A binder at this site has to cover exposed aromatic and aliphatic side chains while also accommodating the charged and polar groups among them, on a surface made mostly of helices and short loops. The target is a DUF2949 domain-containing protein from Cyanophyceae, possibly just one domain of it, and the binder is an antibody Fv. Every structure and binding effect described here is predicted by computation, not measured.

Target sequence: MSPSEQNQKLVRFLQQELNIPAESIALVQRHPELPYSSFPMLLWRYGLITIGQLERIFDWLDHSLCHSANQL

Starting design: VH: EVQLVESGGGLVQPGGSLRLSCAASGFTFSNYAMSWVRQAPGKGPEWVANIDNENGETHYVDSVKGRFTISRDNAKNSLYLQMNSLRAEDTAVYYCARDDKLRGYFDYWGQGTLVTVSS VL: DIQMTQSPSSLSASVGDRVTVTCRASEFIFGFLNWYQQKPGKAPKVLIYAAQLLYSGVPSRFSGSGSGTDFTLTISSLQPEDFATYYCQQQYGLPITFGQGTKLEIK

Backbone model:
Amino acid sequence: MSPSEQNQKLVRFLQQELNIPAESIALVQRHPELPYSSFPMLLWRYGLITIGQLERIFDWLDHSLCHSANQL
Amino acid sequence: EVQLVESGGGLVQPGGSLRLSCAASGFTFSNYAMSWVRQAPGKGPEWVANIDNENGETHYVDSVKGRFTISRDNAKNSLYLQMNSLRAEDTAVYYCARDDKLRGYFDYWGQGTLVTVSS
Amino acid sequence: DIQMTQSPSSLSASVGDRVTVTCRASEFIFGFLNWYQQKPGKAPKVLIYAAQLLYSGVPSRFSGSGSGTDFTLTISSLQPEDFATYYCQQQYGLPITFGQGTKLEIK
């Protein structure tokens, strides 16, 4: 899965599971100031998510990147 | 398992050149940004350079700009550091590190390769 | 550049002790602060990220706190394998910078 596809799935998770407003997501998506900073970390920086939500996002990313036959 | 293995270090005179290599395995190399981090004897780590996985964008610490070039070959799962115009202060163990851009840390490091710049 | 200053430079402690190490950033870095452990002859290993979150597999006796410029790593009950050098590292701005380290030694 490409980084762009991962980012799209992340945005869906943010909207659907965490109920983050699309306007808040769009604001962070267009913020080029910190090119080394990730989207979840920027959401946290701006106070749009809690530290617990940040951890939940990272747990979700680990789970969705770890699809394997061994999970059956 | 994730493995990063550096090579190409050695003894070189000031003004000389070296090319470091890092062979990656156990993960999809093209999905990760990569960094070189060096550590001089008795000192803390110093980040040297990185290269992005998506757009190939590179960044360098000021002390190496114009002298060092980071590059990658995703087909070979390899990261490189071309070091030119070496100086005594470049003496260090050089680590290849996987950059987790999502979380902002270096989660896997190689064992390092020693570069010694001495007359 | 963002300078990271660690305190103390070295620390002697016994197994079972509670140990606290501090890190100060020269600029406001929010929570963009990581902690690493390094044993002699080995590469650093990440312990804490986002100032407070444990890296996978890190024992719960390790914890991180702080935001802005002042950060703390705490080991609640020191174990023999915890004697190492600890580094903080900011990833808020380029260049990425590390602290000079705190060496934790057995007393």

Numbering runs sequentially along each chain, without an antibody numbering scheme. Each candidate is built from and compared with the template, meaning the best design so far.

## Candidate 1: heavy-chain N31Y and D52F

Together, heavy-chain N31Y and D52F are predicted to improve binding. In CDR-H1, N31 only grazes target P3, whereas Y31 packs against target Q71. In CDR-H2, D52 has no steady partner, whereas F52 rests on target Y36, plausibly a better neighbor for a ring than for a carboxylate. CDR-H3 also gains contacts with target S37 and N70, while light-chain Y92 loses a hydrogen bond to target R45. Both swaps enter the template.

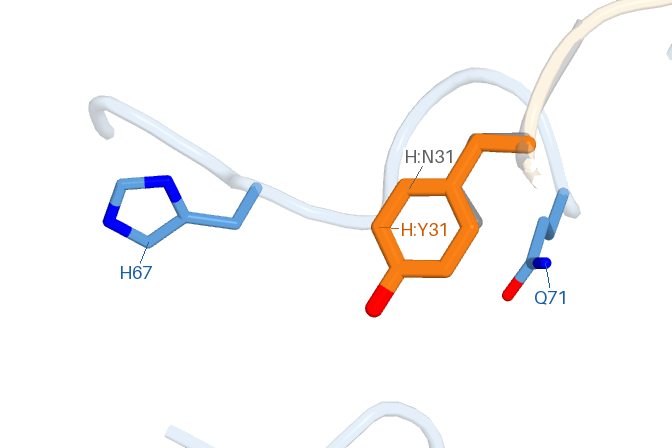
Heavy-chain N31Y near target H67 and Q71, with the old binder overlaid on the new pose, the old side chain gray, the new one orange and target residues blue. In every panel, a dashed line is a polar contact in that particular model; the text counts only contacts that most of the models share.

## Candidate 2: heavy-chain Y31N

With the reversion heavy-chain Y31N, predicted binding is essentially unchanged. Asparagine hydrogen-bonds to target Q71 where tyrosine packs against it, so either contact seems to serve. This points to heavy-chain F52 as the main source of the earlier gain. The template keeps Y31.

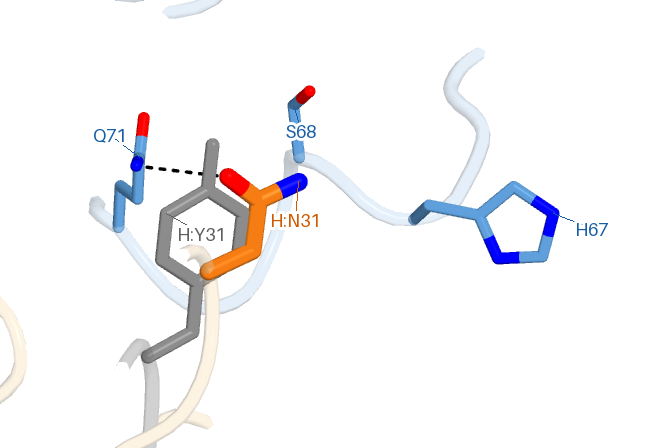
Heavy-chain Y31N beside target H67, S68 and Q71.

## Candidate 3: heavy-chain F52V, N55S and D100H

The combination of heavy-chain F52V, N55S and D100H ranks lower. In the template, F52 packs on target Y36, N55 hydrogen-bonds to it, and D100 hydrogen-bonds to target N70. The candidate cannot be placed reliably, so its contacts are unknown. Shortening both side chains around Y36 may weaken that patch, but D100H could also contribute. None is kept.

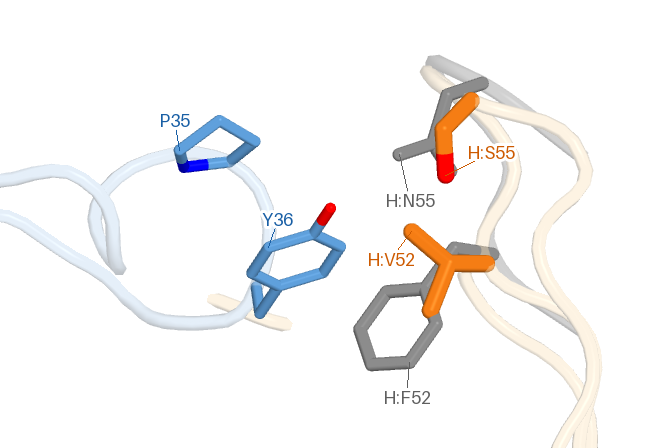
Heavy-chain F52V and N55S overlaid on the template's pose, near target P35 and Y36.

## Candidate 4: heavy-chain E57I and R103W, light-chain A50V

Heavy-chain E57I and R103W with light-chain A50V are predicted to be severely damaging, and no dependable pose emerges. Isoleucine cannot make E57's hydrogen bond to target Y36. Tryptophan cannot replace the salt bridge to target D62 from R103, which also lies against target F58. Valine adds bulk where A50 meets target W44. Any of these could be responsible, and the template stands.

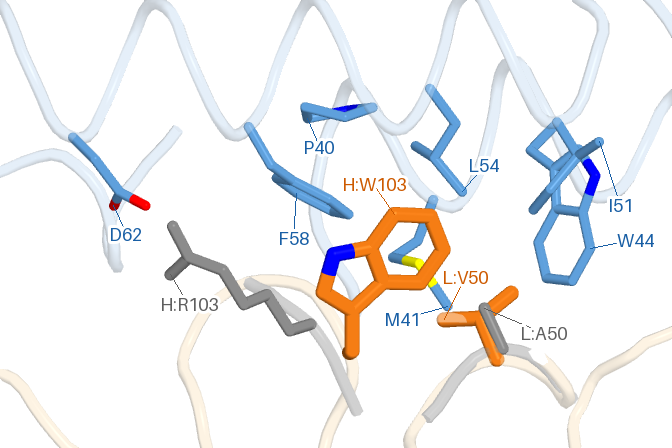
Heavy-chain R103W and light-chain A50V overlaid on the template's pose, among target M41, W44, F58 and D62.

## Candidate 5: heavy-chain Y31N, light-chain L53Y

Pairing heavy-chain Y31N with light-chain L53Y ranks far lower and leaves the binding mode uncertain. Y31N alone is tolerated, which implicates L53Y. In CDR-L2, L53 fits against target I51 and E55, where a longer, rigid ring may lack room. Both swaps are dropped.

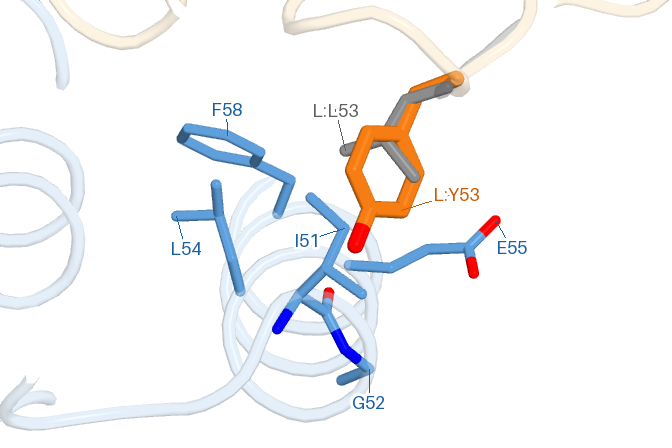
Light-chain L53Y overlaid on the template's pose, next to target I51, L54, E55 and F58.

## Candidate 6: light-chain F32V

Light-chain F32V is predicted to be advantageous. In CDR-L1, F32 touches target M41, W44 and R45, while valine here retains only R45. Its light-chain neighbors gain, however: F30 packs on R45, the G31 backbone hydrogen-bonds to W44, and L53 reaches target L54. The smaller side chain probably lets the loop settle against the helix, although heavy-chain D100 loses its hydrogen bond to target N70. V32 joins the template.

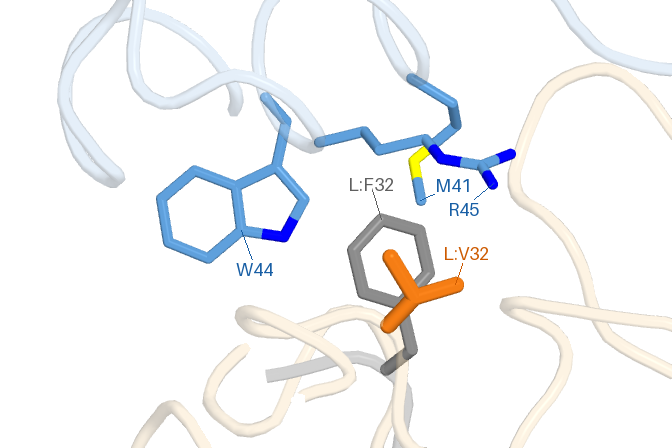
Light-chain F32V facing target M41, W44 and R45.

## Candidate 7: heavy-chain E54Y

Heavy-chain E54Y is predicted to be tolerated, with no clear gain. Neither side chain at this CDR-H2 position holds a steady contact with the target, and hydrogen bonds elsewhere shift to little net effect. The template retains E54.

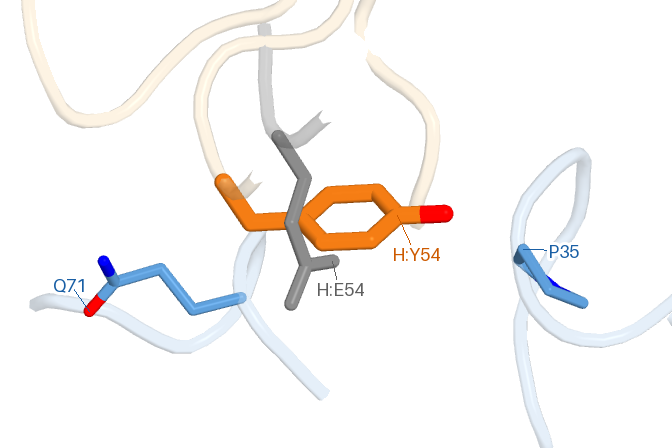
Heavy-chain E54Y with target P35 and Q71.

## Candidate 8: light-chain Y92S

The candidate carrying light-chain Y92S ranks higher. In CDR-L3, Y92 packs on target R45 and hydrogen-bonds to it through the backbone. Serine gives up the packing but keeps the bond. The ring appears dispensable, though the contacts do not show why losing it helps. S92 is carried forward.

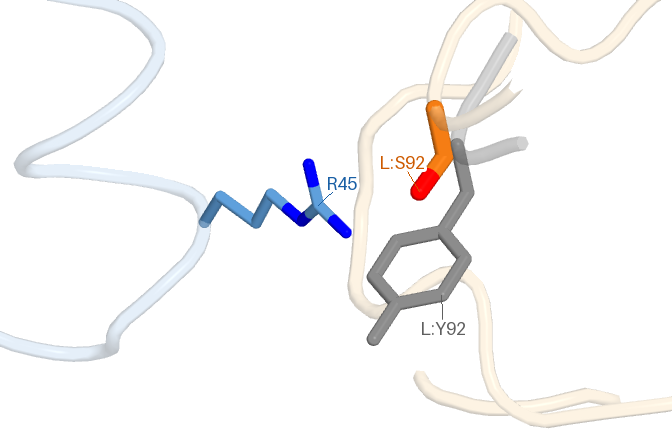
Light-chain Y92S beside target R45.

## Candidate 9: light-chain G31V

Predicted binding is sharply reduced by light-chain G31V. Glycine's backbone hydrogen bond to target W44 gives way to valine packing. New light-chain contacts, from A50 to target M41 and W44 and from S92 to target R45, do not compensate. The loop may need glycine's tiny size or backbone freedom to approach W44 closely. G31 stays.

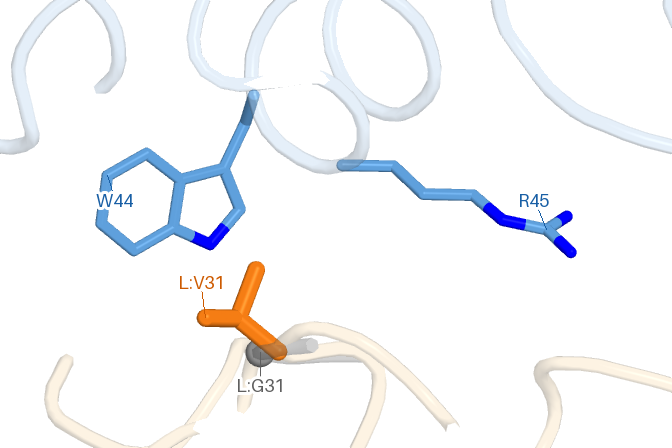
Light-chain G31V against target W44 and R45.

## Candidate 10: heavy-chain Y32L and D100S

Heavy-chain Y32L and D100S together are predicted to impair binding greatly, and the complex has no trustworthy pose. In the template, Y32 only brushes target N70 and Q71, and D100 only brushes N70. Such slight contacts do not explain the loss; either residue might help shape the binder's loops. Neither swap is adopted.

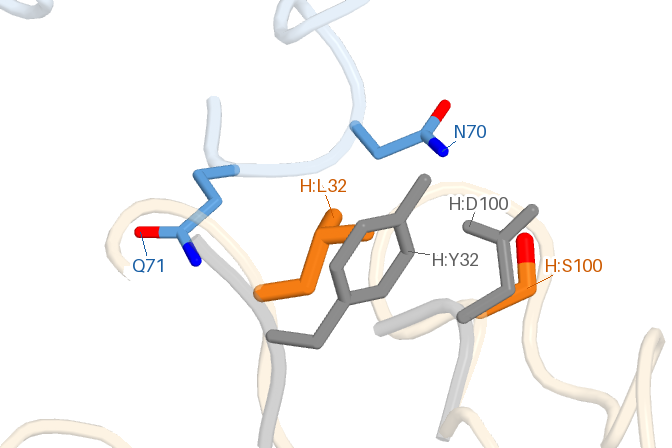
Heavy-chain Y32L and D100S near target N70 and Q71.

## Candidate 11: heavy-chain K101W

With heavy-chain K101W, the design ranks lower. Both CDR-H3 side chains pack on target Y36 and S37. Tryptophan adds packing and a backbone hydrogen bond with target N70, but loses lysine's hydrogen bond to the backbone of target P35. A flexible chain ending in an amine seems better suited here than a broad ring. K101 remains.

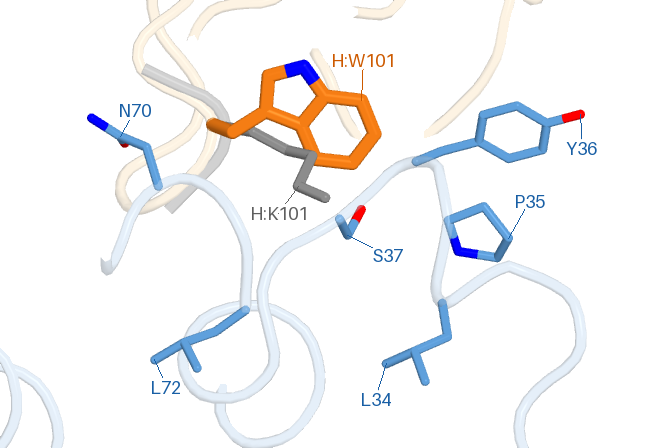
Heavy-chain K101W among target P35, Y36, S37 and N70.

## Candidate 12: heavy-chain D100N, light-chain Y55R and I96Y

Predicted binding is improved by heavy-chain D100N with light-chain Y55R and I96Y. N100, like D100, hardly meets target N70, and neither light-chain position steadily touches the target before or after. Heavy-chain Y31 does gain a backbone hydrogen bond to N70. The benefit may be indirect, through loop positioning or charge, and cannot be assigned to one swap. All three enter the template.

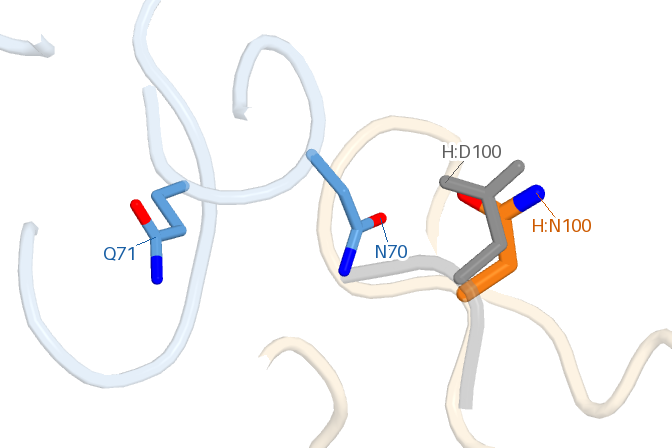
Heavy-chain D100N near target N70 and Q71.

## Candidate 13: light-chain Q52V

Light-chain Q52V is predicted to impair binding. Glutamine and valine both pack on target I51, and heavy-chain H59 even gains a contact with target Y36, so the contacts leave the decline unexplained. The template keeps Q52.

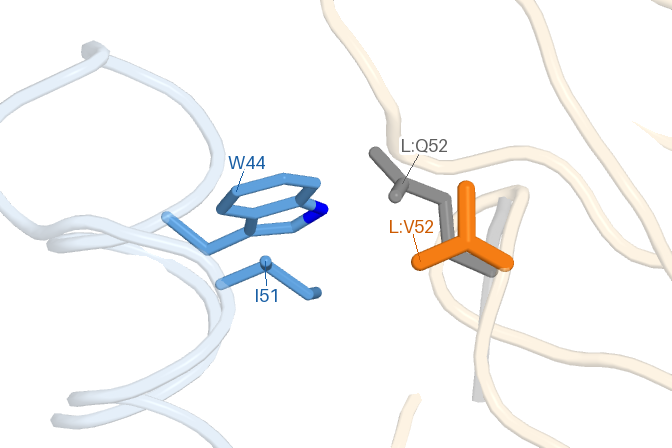
Light-chain Q52V beside target W44 and I51.

## Candidate 14: heavy-chain Y31F and R103G, light-chain F30W

A much lower rank follows from heavy-chain Y31F and R103G with light-chain F30W, and the pose is unresolved. Y31F removes a hydroxyl from a residue contacting target H67 and N70, while F30W enlarges the ring on target R45. R103G removes both the packing on target F58 and the salt bridge to target D62, making it a likely but unproven cause. All are discarded.

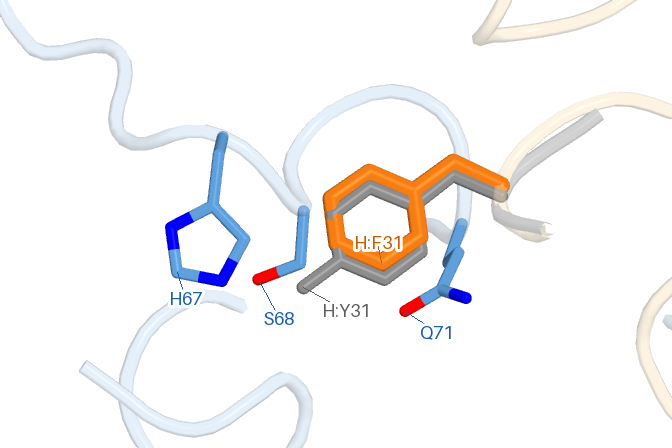
Heavy-chain Y31F overlaid on the template's pose, near target H67, S68 and Q71.

## Candidate 15: heavy-chain E54R

Heavy-chain E54R leaves predicted binding about level. Glutamate and arginine each just skim target Q71. As with tyrosine, the position seems too peripheral for its chemistry to matter much, and E54 stays.

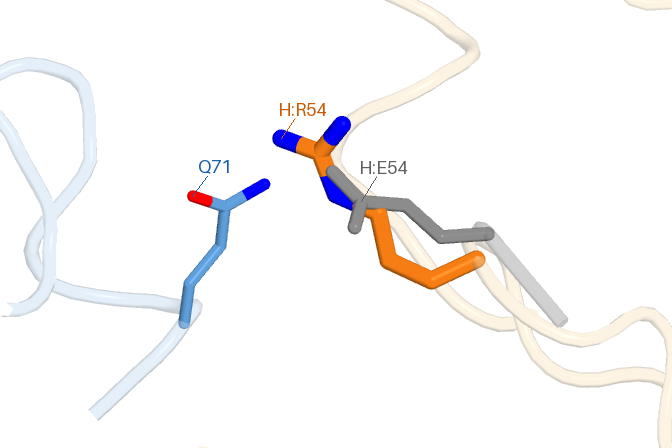
Heavy-chain E54R near target Q71.

## What this target wants

The best design is candidate 12, which carries heavy-chain N31Y, D52F and D100N and light-chain F32V, Y55R, Y92S and I96Y. It ranks far higher than the start, and its predicted interface is moderately confident.

Final design: VH: EVQLVESGGGLVQPGGSLRLSCAASGFTFSYYAMSWVRQAPGKGPEWVANIFNENGETHYVDSVKGRFTISRDNAKNSLYLQMNSLRAEDTAVYYCARDNKLRGYFDYWGQGTLVTVSS VL: DIQMTQSPSSLSASVGDRVTVTCRASEFIFGVLNWYQQKPGKAPKVLIYAAQLLRSGVPSRFSGSGSGTDFTLTISSLQPEDFATYYCQQQSGLPYTFGQGTKLEIK

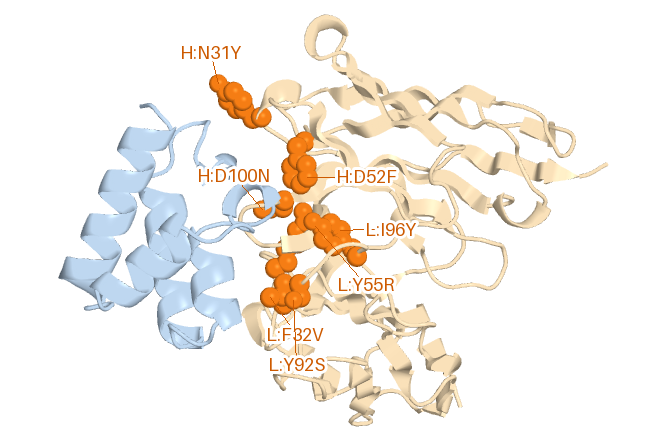
The whole final complex, with the target pale blue, the binder pale orange and side chains that differ from the start as orange spheres.

Around target Y36, the predictions favor an aromatic ring at heavy-chain 52, accompanied by hydrogen bonding from heavy-chain E57 and by heavy-chain K101 reaching the target P35 backbone. Target F58 is covered by heavy-chain L102 and R103 and light-chain Y49 and L53, with R103 also pairing with target D62. Both candidates lacking that arginine rank far lower, though each carries other swaps.

At target W44 and R45, the predictions favor small light-chain residues that permit backbone hydrogen bonds: glycine at 31, valine at 32 and serine at 92, with F30 providing packing. Beside target I51, they favor keeping light-chain Q52 and L53. Heavy-chain 31 accepts tyrosine or asparagine, and heavy-chain 54 tolerates either charge or a ring.

The swaps to avoid, by these predictions, are valine at light-chain 31 or 52, tryptophan at heavy-chain 101 and probably tyrosine at light-chain 53. Extra bulk appears most useful where it fills a vacant spot, and costly where it displaces a hydrogen bond involving a backbone.